# Fitting a minibinder to a PepSY-like sheet

A β-sheet that mixes exposed tyrosines with charged side chains poses an awkward problem: a binder must cover the rings without stranding polar groups away from water. The target here was a beta-lactamase-inhibitor-like, PepSY-like protein from Chishuiella.

Target sequence: MKKYIYLSLLSFISVGFYSCKEFKNSINDTLNEKVDSVEDEKATPVSTHVEKEDELVLVNNLHALEKAEKALRNRNEFKGKDIFIYRTIHFYDDGRINVKLQNPDNPLFIDQYQYKDEKWEEPTPVRLSKNDKIKEDLVNLNRVSFLHVNNVYNALVEKRKEIGSKSTDYTIYVAYYKDRVNWYPSTLSNDRYEYDIEFNEDGTLKSFEMK

Starting minibinder, 94 residues: RFRYRAKIKGIDFKLTDLNDGDLVMIEFEYEGIKYTIFYDVEDEEYWAGEVRDENGEVIPNFEDDFDKVVDELKDELEEAIEELKEEREEEEEE

Predicted starting complex, target first:
């Protein structure tokens, strides 16, 4: 393979350096976005973190979402078993995921799981009341994918731009209730109006209406 | 969607029927913190939705404090829900 980057043939130029990258200096100045990003970062007033692999917020980071779901499924207690979500999943701006799951060895127990620092922490028990009807509020993780939350994110970005909202709040949660899926937030606003926003089960936009 | 606003002991509760009335979303501010909770009508149970600080930023891991607040405001929440039910019945008669 052209050592280089096929596609980028267009960008490249590319480029057998010798020694090599030397002309990196001269040839790549305009082409290599990554390196230029570092330089742009240096000149950028934002001074945000060019080196952050997860510069994307969680819900816009498909790789991080897929990694988190795979890591959950690979935990020893779930090996070869279905995973049942109890009521809600919260996806936070800071990269955490909170979820309650049915205990894989005792269907009467619910445990709290938190994904933090790219790892699932040890679960803790959830205290239940006698009126909790666990079975009615479970959903199989196979029905939903953490990746669905990215569809919600995309719709939120589009609609916030459309109404001129300045919000950058990308915490999203989903609630499962009696075989129904509701994604949140369900209200967006600007300085003048509030809007109802609804999502399909897969997180794609269902409706958007001024209140 | 049926919506109702109740003011109980100085707290404004905004209630919204969801899922054909099986679930009620309740929004209120208490001690500077904004809460969104859900009330399961059939099971008569509350569960957490979202909590935001005074600046509107989401507070992660607020579930334990949420349970405390729901317990503190149990009577107020019950009264707000009863008002919603009464208002809903009046509209159905009309």
């Amino acid at each position: 393979m052209k050592k280089y980057i096929y596609l980028s043939l267009l960008s490249f130029i590319s480029v057998g350096f010798y020694s090599c990258k030397e002309f990196k200096n001269s040839i790549n100045d305009t082409l290599n976005e990554k390196v230029d990003s570092v330089e742009d970062e240096k000149a950028t007033p934002v001074s945000t973190h060019v080196e952050k692999e997860d510069e994307l917020v969680l819900v816009n980071n498909l790789h991080a979402l897929e990694k988190a779901e795979k890591a959950l499924r690979n935990r020893n207690e779930f090996k070869g078993k279905d995973i049942f979500i109890y009521r809600t999943i919260h996806f936070y701006d800071d990269g955490r995921i909170n979820v309650k799951l049915q205990n894989p060895d005792n269907p009467l127990f619910i445990d709290q799981y938190q994904y933090k620092d790219e790892k699932w922490e040890e679960p803790t028990p959830v205290r239940l009341s006698k009126n909790d009807k666990i079975k009615e509020d479970l959903v199989n993780l196979n029905r939903v994918s953490f990746l669905h939350v990215n569809n919600v994110y995309n719709a939120l970005v589009e609609k916030r731009k459309e109404i001129g909202s300045k919000s950058t709040d990308y915490t999203i949660y989903v609630a499962y209730y009696k075989d129904r899926v509701n994604w949140y937030p369900s209200t967006l606003s600007n300085d003048r109006y509030e809007y109802d926003i609804e999502f399909n089960e897969d997180g794609t936009l269902k409706s958007f209406e001024m209140k | 969607r049926f919506r109702y606003r109740a003011k109980i002991k100085g707290i404004d509760f905004k209630l919204t029927d969801l899922n054909d009335g099986d679930l009620v979303m309740i929004e209120f501010e208490y001690e500077g913190i904004k809460y969104t909770i859900f009330y399961d009508v059939e099971d008569e149970e509350y569960w957490a939705g979202e909590v935001r600080d005074e600046n509107g930023e989401v507070i992660p891991n607020f579930e334990d404090d949420f349970d405390k607040v729901v317990d503190e405001l149990k009577d107020e929440l019950e009264e707000a829900i009863e008002e919603l039910k009464e208002e809903r019945e009046e509209e159905e008669e009309e």

All structures were predicted, and each effect came from comparing those models, with nothing measured. Changes always refer to the binder, and their contact partners to the target.

## The binder's sheet and adjoining loop

The first candidate was E50F+N61D+E63D, in strand 5, a loop and helix 1. The starting design had no reliable placement, so its contacts were unknown. Predicted result against the start: worse. The variant also lacked a credible pose, leaving no structural explanation.

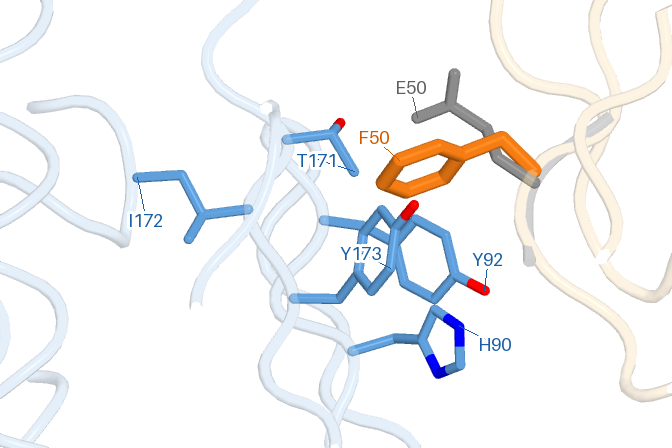
E50F near target H90, Y92 and Y173, with the old binder overlaid on the new pose (old side chain gray, new orange, target residues blue). Each close-up shows one of several predicted models, with close polar atoms joined by dashes; the text follows the consensus of the predictions, so the two can differ.

D22Y+G49S altered strands 3 and 5, again with no known contacts. After these changes, predicted affinity was lower, and the docking remained too uncertain to interpret.

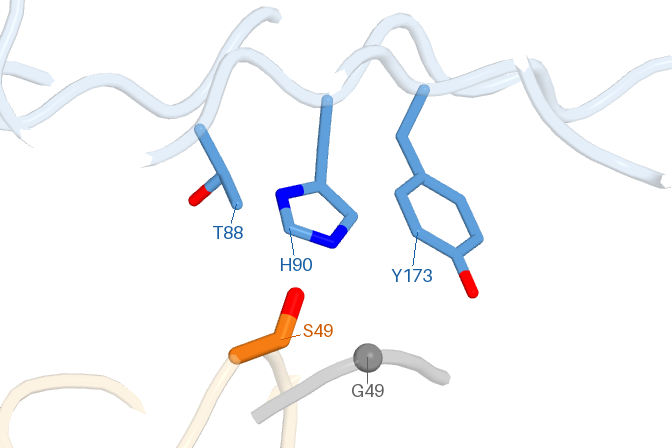
G49S beside target T88, H90 and Y173.

L18E+N61Y changed strand 2 and the loop of the same unplaced design. Against the start, it likely won on binding by a wide margin. E18 lay against target Y184 and hydrogen-bonded to it, while Y61 found no lasting partner. The glutamate may have helped locate the sheet, though neither change was tested alone. This became the current lead.

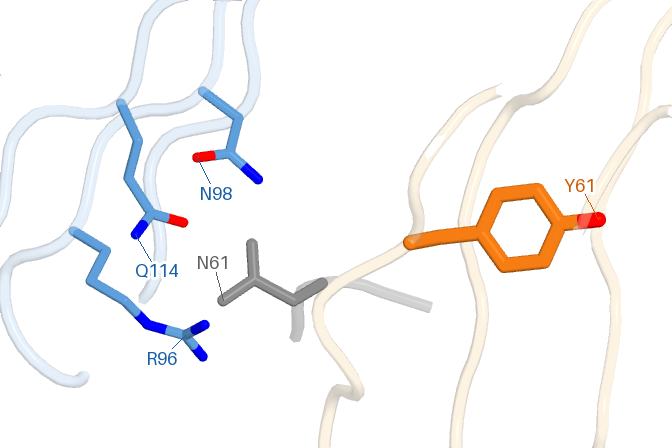
N61Y with target R96, N98 and Q114.

R3H+T36E followed. In strand 1, R3 had paired with target D196 but pressed against the positive K211; in strand 4, T36 had only grazed Y173. The variant was expected to bind more tightly, and both changes were kept. In a shifted pose, H3 hydrogen-bonded to D196 and still touched K211, while E36 hydrogen-bonded to Y173. Less repulsion and a longer reach were both plausible contributors.

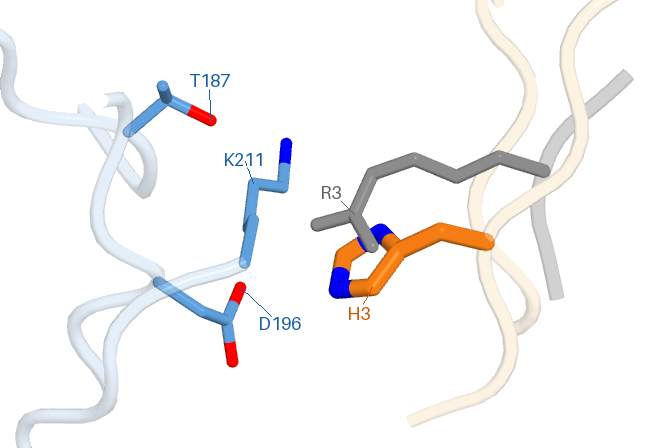
R3H with target T187, D196 and K211.

## Around target Y184 and Y92

E18T+D22E+E45Q replaced three strand acids: E18 had bonded to target Y184, D22 had rested on Y177, and E45 had formed a salt bridge with R87. The combination weakened the predicted interaction. T18 lost its partner, E22 made only glancing contacts, and Q45 bonded to the backbone of target N131, apparently a poor exchange.

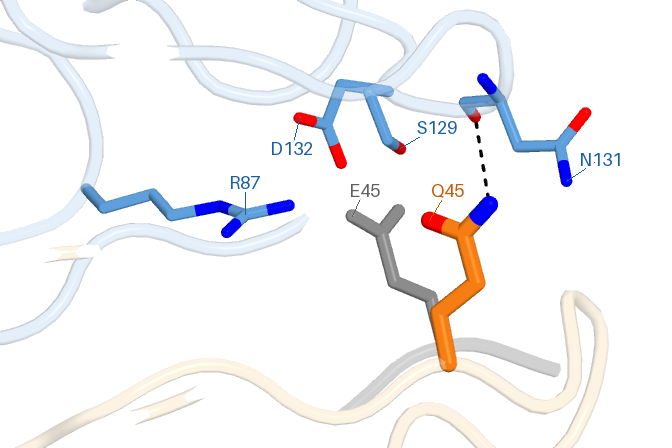
E45Q among target R87, N131 and D132.

E18G+V58Y removed the side chain bonded to target Y184 and enlarged a strand 6 valine that had touched Y92 and T171. Computed result against the current lead: far worse. The binder docked differently, with G18 scarcely reaching Y184 and Y58 retaining only Y92. Glycine may have loosened the strand, or the tyrosine may have fitted poorly.

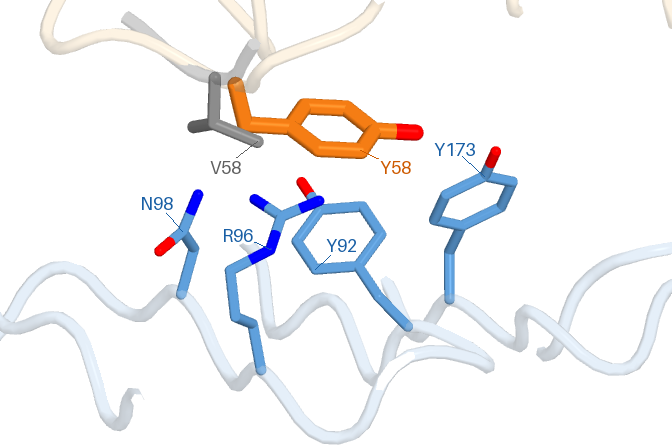
V58Y near target Y92, R96 and Y173, with the old binder overlaid on the new pose.

N19S+L23M+P60Y changed two loop positions and strand 3. N19 had contacted target R180 and N182, L23 had met Y177, and P60 had lain against Y92 and R96. Afterward, modelled affinity was about the same. S19 traded the N182 hydrogen bond for a backbone bond to R180, M23 and Y60 preserved the packing, and Y60 bonded to D94. These sites seemed tolerant, but the changes were not kept.

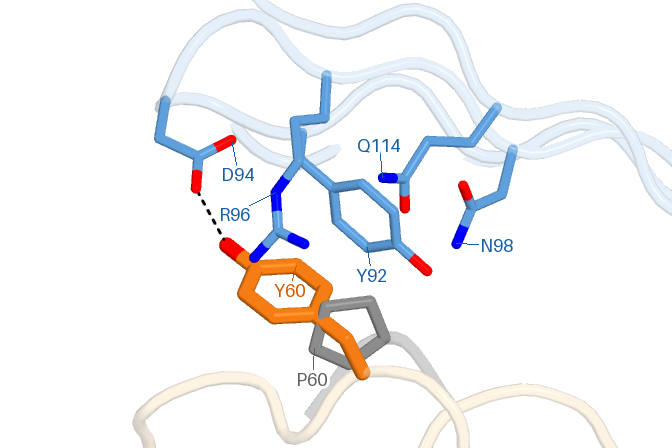
P60Y with target Y92, D94 and R96.

## The central aromatics and charged rim

In F38Y+E42K, the strand 4 phenylalanine had covered target Y173, A175 and Y184, and the loop glutamate had paired with K178. Against the current lead, this candidate likely lost on binding. Y38 exchanged Y173 for T88, and K42 had no stable partner. Either the broken salt bridge or a hydroxyl in a nonpolar contact could have been responsible.

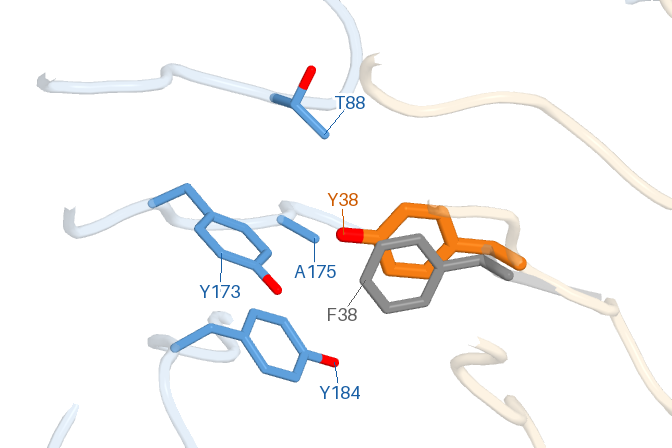
F38Y among target T88, Y173, A175 and Y184.

D22G+W47K removed an aspartate resting on target Y177 and a strand 5 tryptophan lying across R87 and A175. Weaker binding was expected of this variant. G22 lost contact, while K47 paired with target D137 but sat near the positive R87. New salt bridges, including two to target K178, apparently could not offset that repulsion and the lost packing.

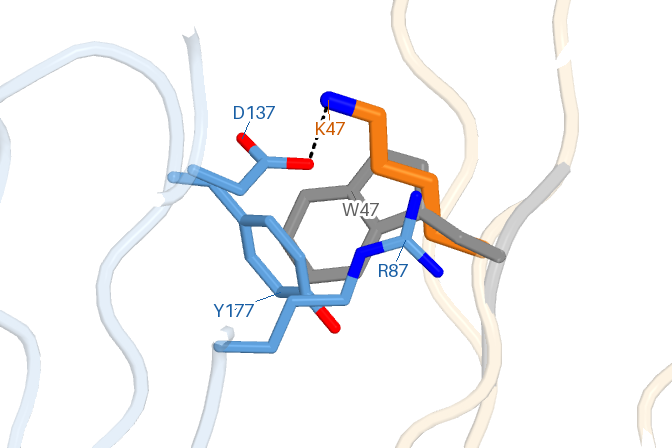
W47K near target R87, D137 and Y177, with the old binder overlaid on the new pose.

## Around target H90 and Y173

N19H+E50K+V58I came next. N19 had hydrogen-bonded to target N182, E50 had bonded to H90 while touching Y173, and V58 had met Y92 and T171. These changes greatly weakened the modelled interaction. Both hydrogen bonds vanished and the pose moved, although K50 paired with D169 and I58 kept the valine's partners. The lost N182 bond or the charge reversal may have mattered, but neither was isolated.

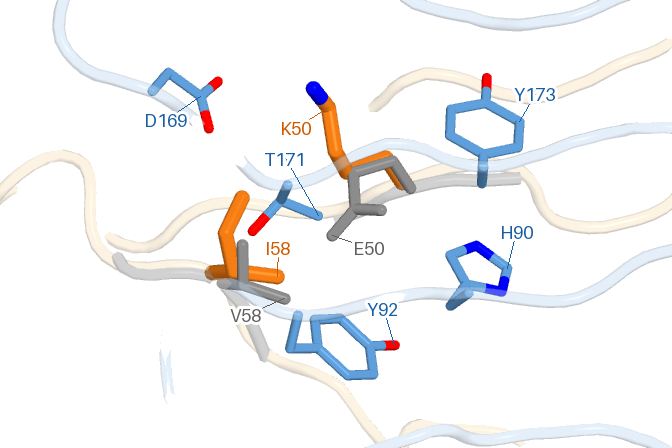
E50K and V58I with target H90, Y92, D169, T171 and Y173.

M25Q+E63Y replaced a strand 3 methionine lying on target Y184 and a helix glutamate paired with K100. Predicted result against the current lead: roughly equivalent. In a different pose, Q25 kept Y184 and hydrogen-bonded to Y173, while Y63 leaned on R127. These contacts perhaps balanced the lost salt bridge, and the lead stayed unchanged.

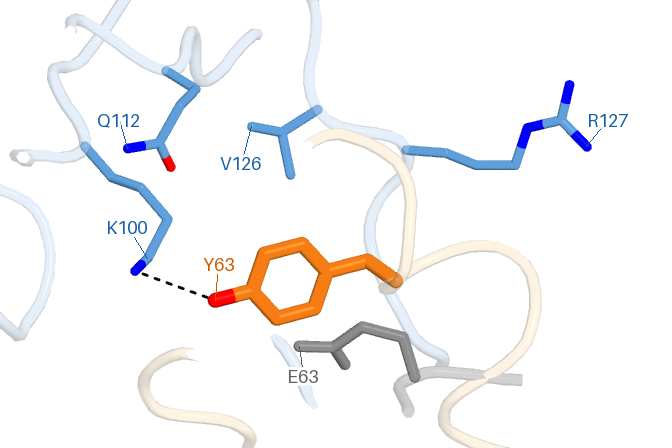
E63Y with target K100, Q112 and R127.

E50L+E57K revisited the glutamate contacting target H90 and Y173, along with a strand 6 residue that had no steady partner. After these changes, predicted affinity was higher, and the candidate became the current lead. L50 stayed on Y173 without the H90 bond, and K57 remained unengaged. A nonpolar side chain may have suited the ring better, though a longer-range charge effect was also possible.

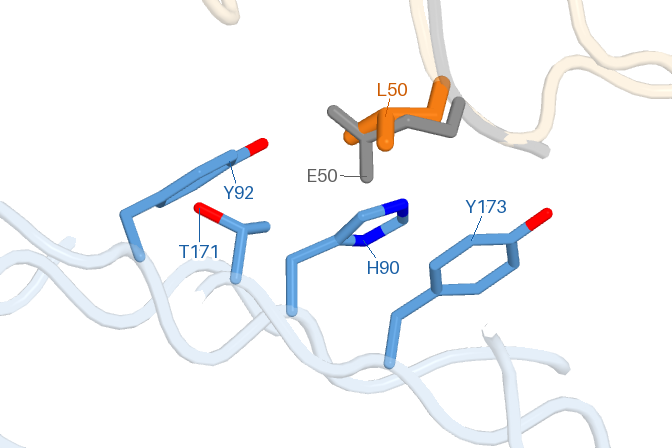
E50L beside target H90, T171 and Y173.

## Between target R87 and Y177

In E18M+W47D+G49V, E18 had bonded to target Y184, W47 had spanned R87 and Y177, and the G49 backbone had bonded to H90. Against the current lead, the candidate likely lost heavily on binding. M18 kept only packing, and V49 retained its bond while adding Y173. D47 engaged R87 and Y177, but binder E45 and D40 lost those same partners, suggesting that the new acid displaced its neighbours.

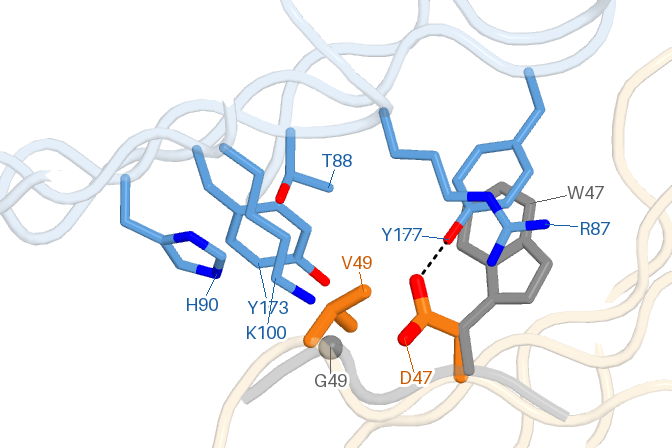
W47D and G49V near target R87, H90, Y173 and Y177, with the old binder overlaid on the new pose.

W47Y+V58S altered that same tryptophan and the valine on target Y92 and T171. The variant was expected to bind about as tightly as the current lead and was not kept. Both new residues retained the old partners, and S58 added a hydrogen bond to D169. Another aromatic ring seemed an adequate substitute at binder position 47.

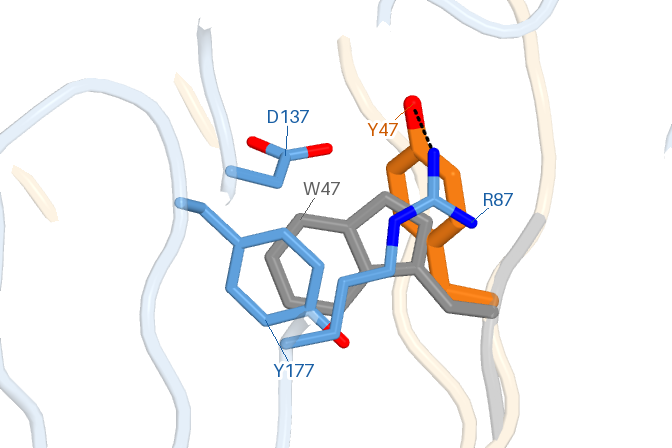
W47Y with target R87, D137 and Y177.

## The binder's N-terminus and outer loop

R1K+V58S+Y61D spanned the interface. R1 had paired with target D196, touched E198 and bonded to the S186 and I197 backbones; V58 had met Y92 and T171, and Y61 had no consistent contact. The combination strengthened the predicted interaction and was kept. K1 lay against D196 and E198, S58 hydrogen-bonded to T171, and D61 brushed R96 and Q114. Binder H3 regained its bond to D196, and the P60 backbone bonded to N98. These small adjustments may have added up, but no single change could be credited.

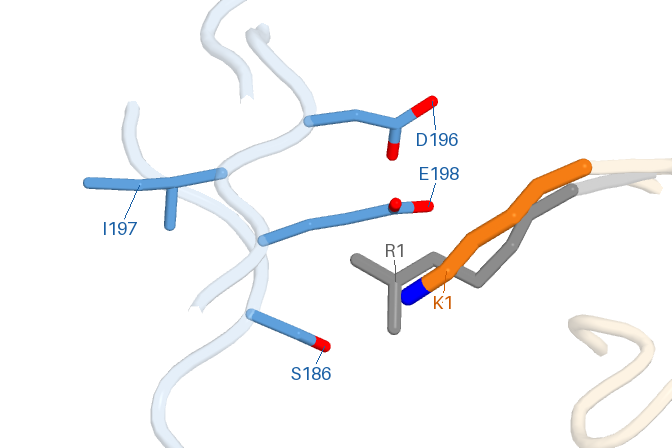
R1K with target S186, D196, I197 and E198.

## The whole interface

That candidate was the best overall, with a confidently modelled interface and far better predicted binding than the start. It carried R1K+H3 in place of the two starting arginines, together with L18E+T36E+E50L+E57K+V58S+N61D.

Final sequence: KFHYRAKIKGIDFKLTDENDGDLVMIEFEYEGIKYEIFYDVEDEEYWAGLVRDENGKSIPDFEDDFDKVVDELKDELEEAIEELKEEREEEEEE

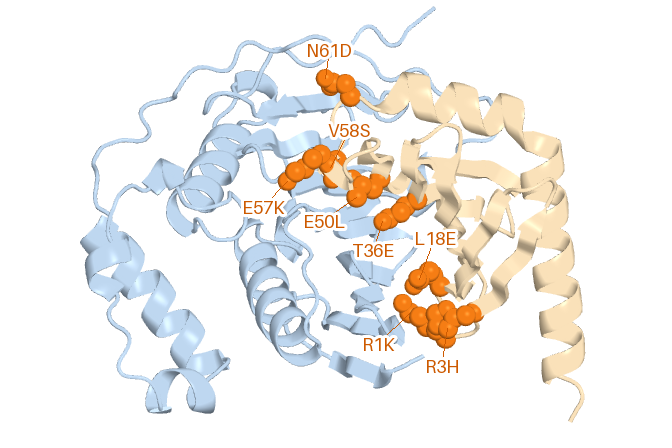
The final complex, with the target pale blue, the binder pale orange and side chains that differ from the start as orange spheres.

The predictions favored an aromatic and nonpolar centre: binder F38 on target Y173 and Y184, L50 on Y173, and tryptophan or tyrosine at 47 across R87 and Y177. Around it, they favored binder H3 beside D196 and K211, and E36 reaching Y173. Every candidate that replaced binder E18 fared worse, always alongside other changes, although its hydrogen bond to Y184 was absent from the final model.

At the rim, the favored design kept acids at binder 42 and 45 facing target K178 and R87, asparagine at 19 for N182, and a small residue at 58. The predictions disfavored combinations that put a charge at binder 47, lysine at 42 or 50, or a side chain on G49, even when some of them formed new salt bridges.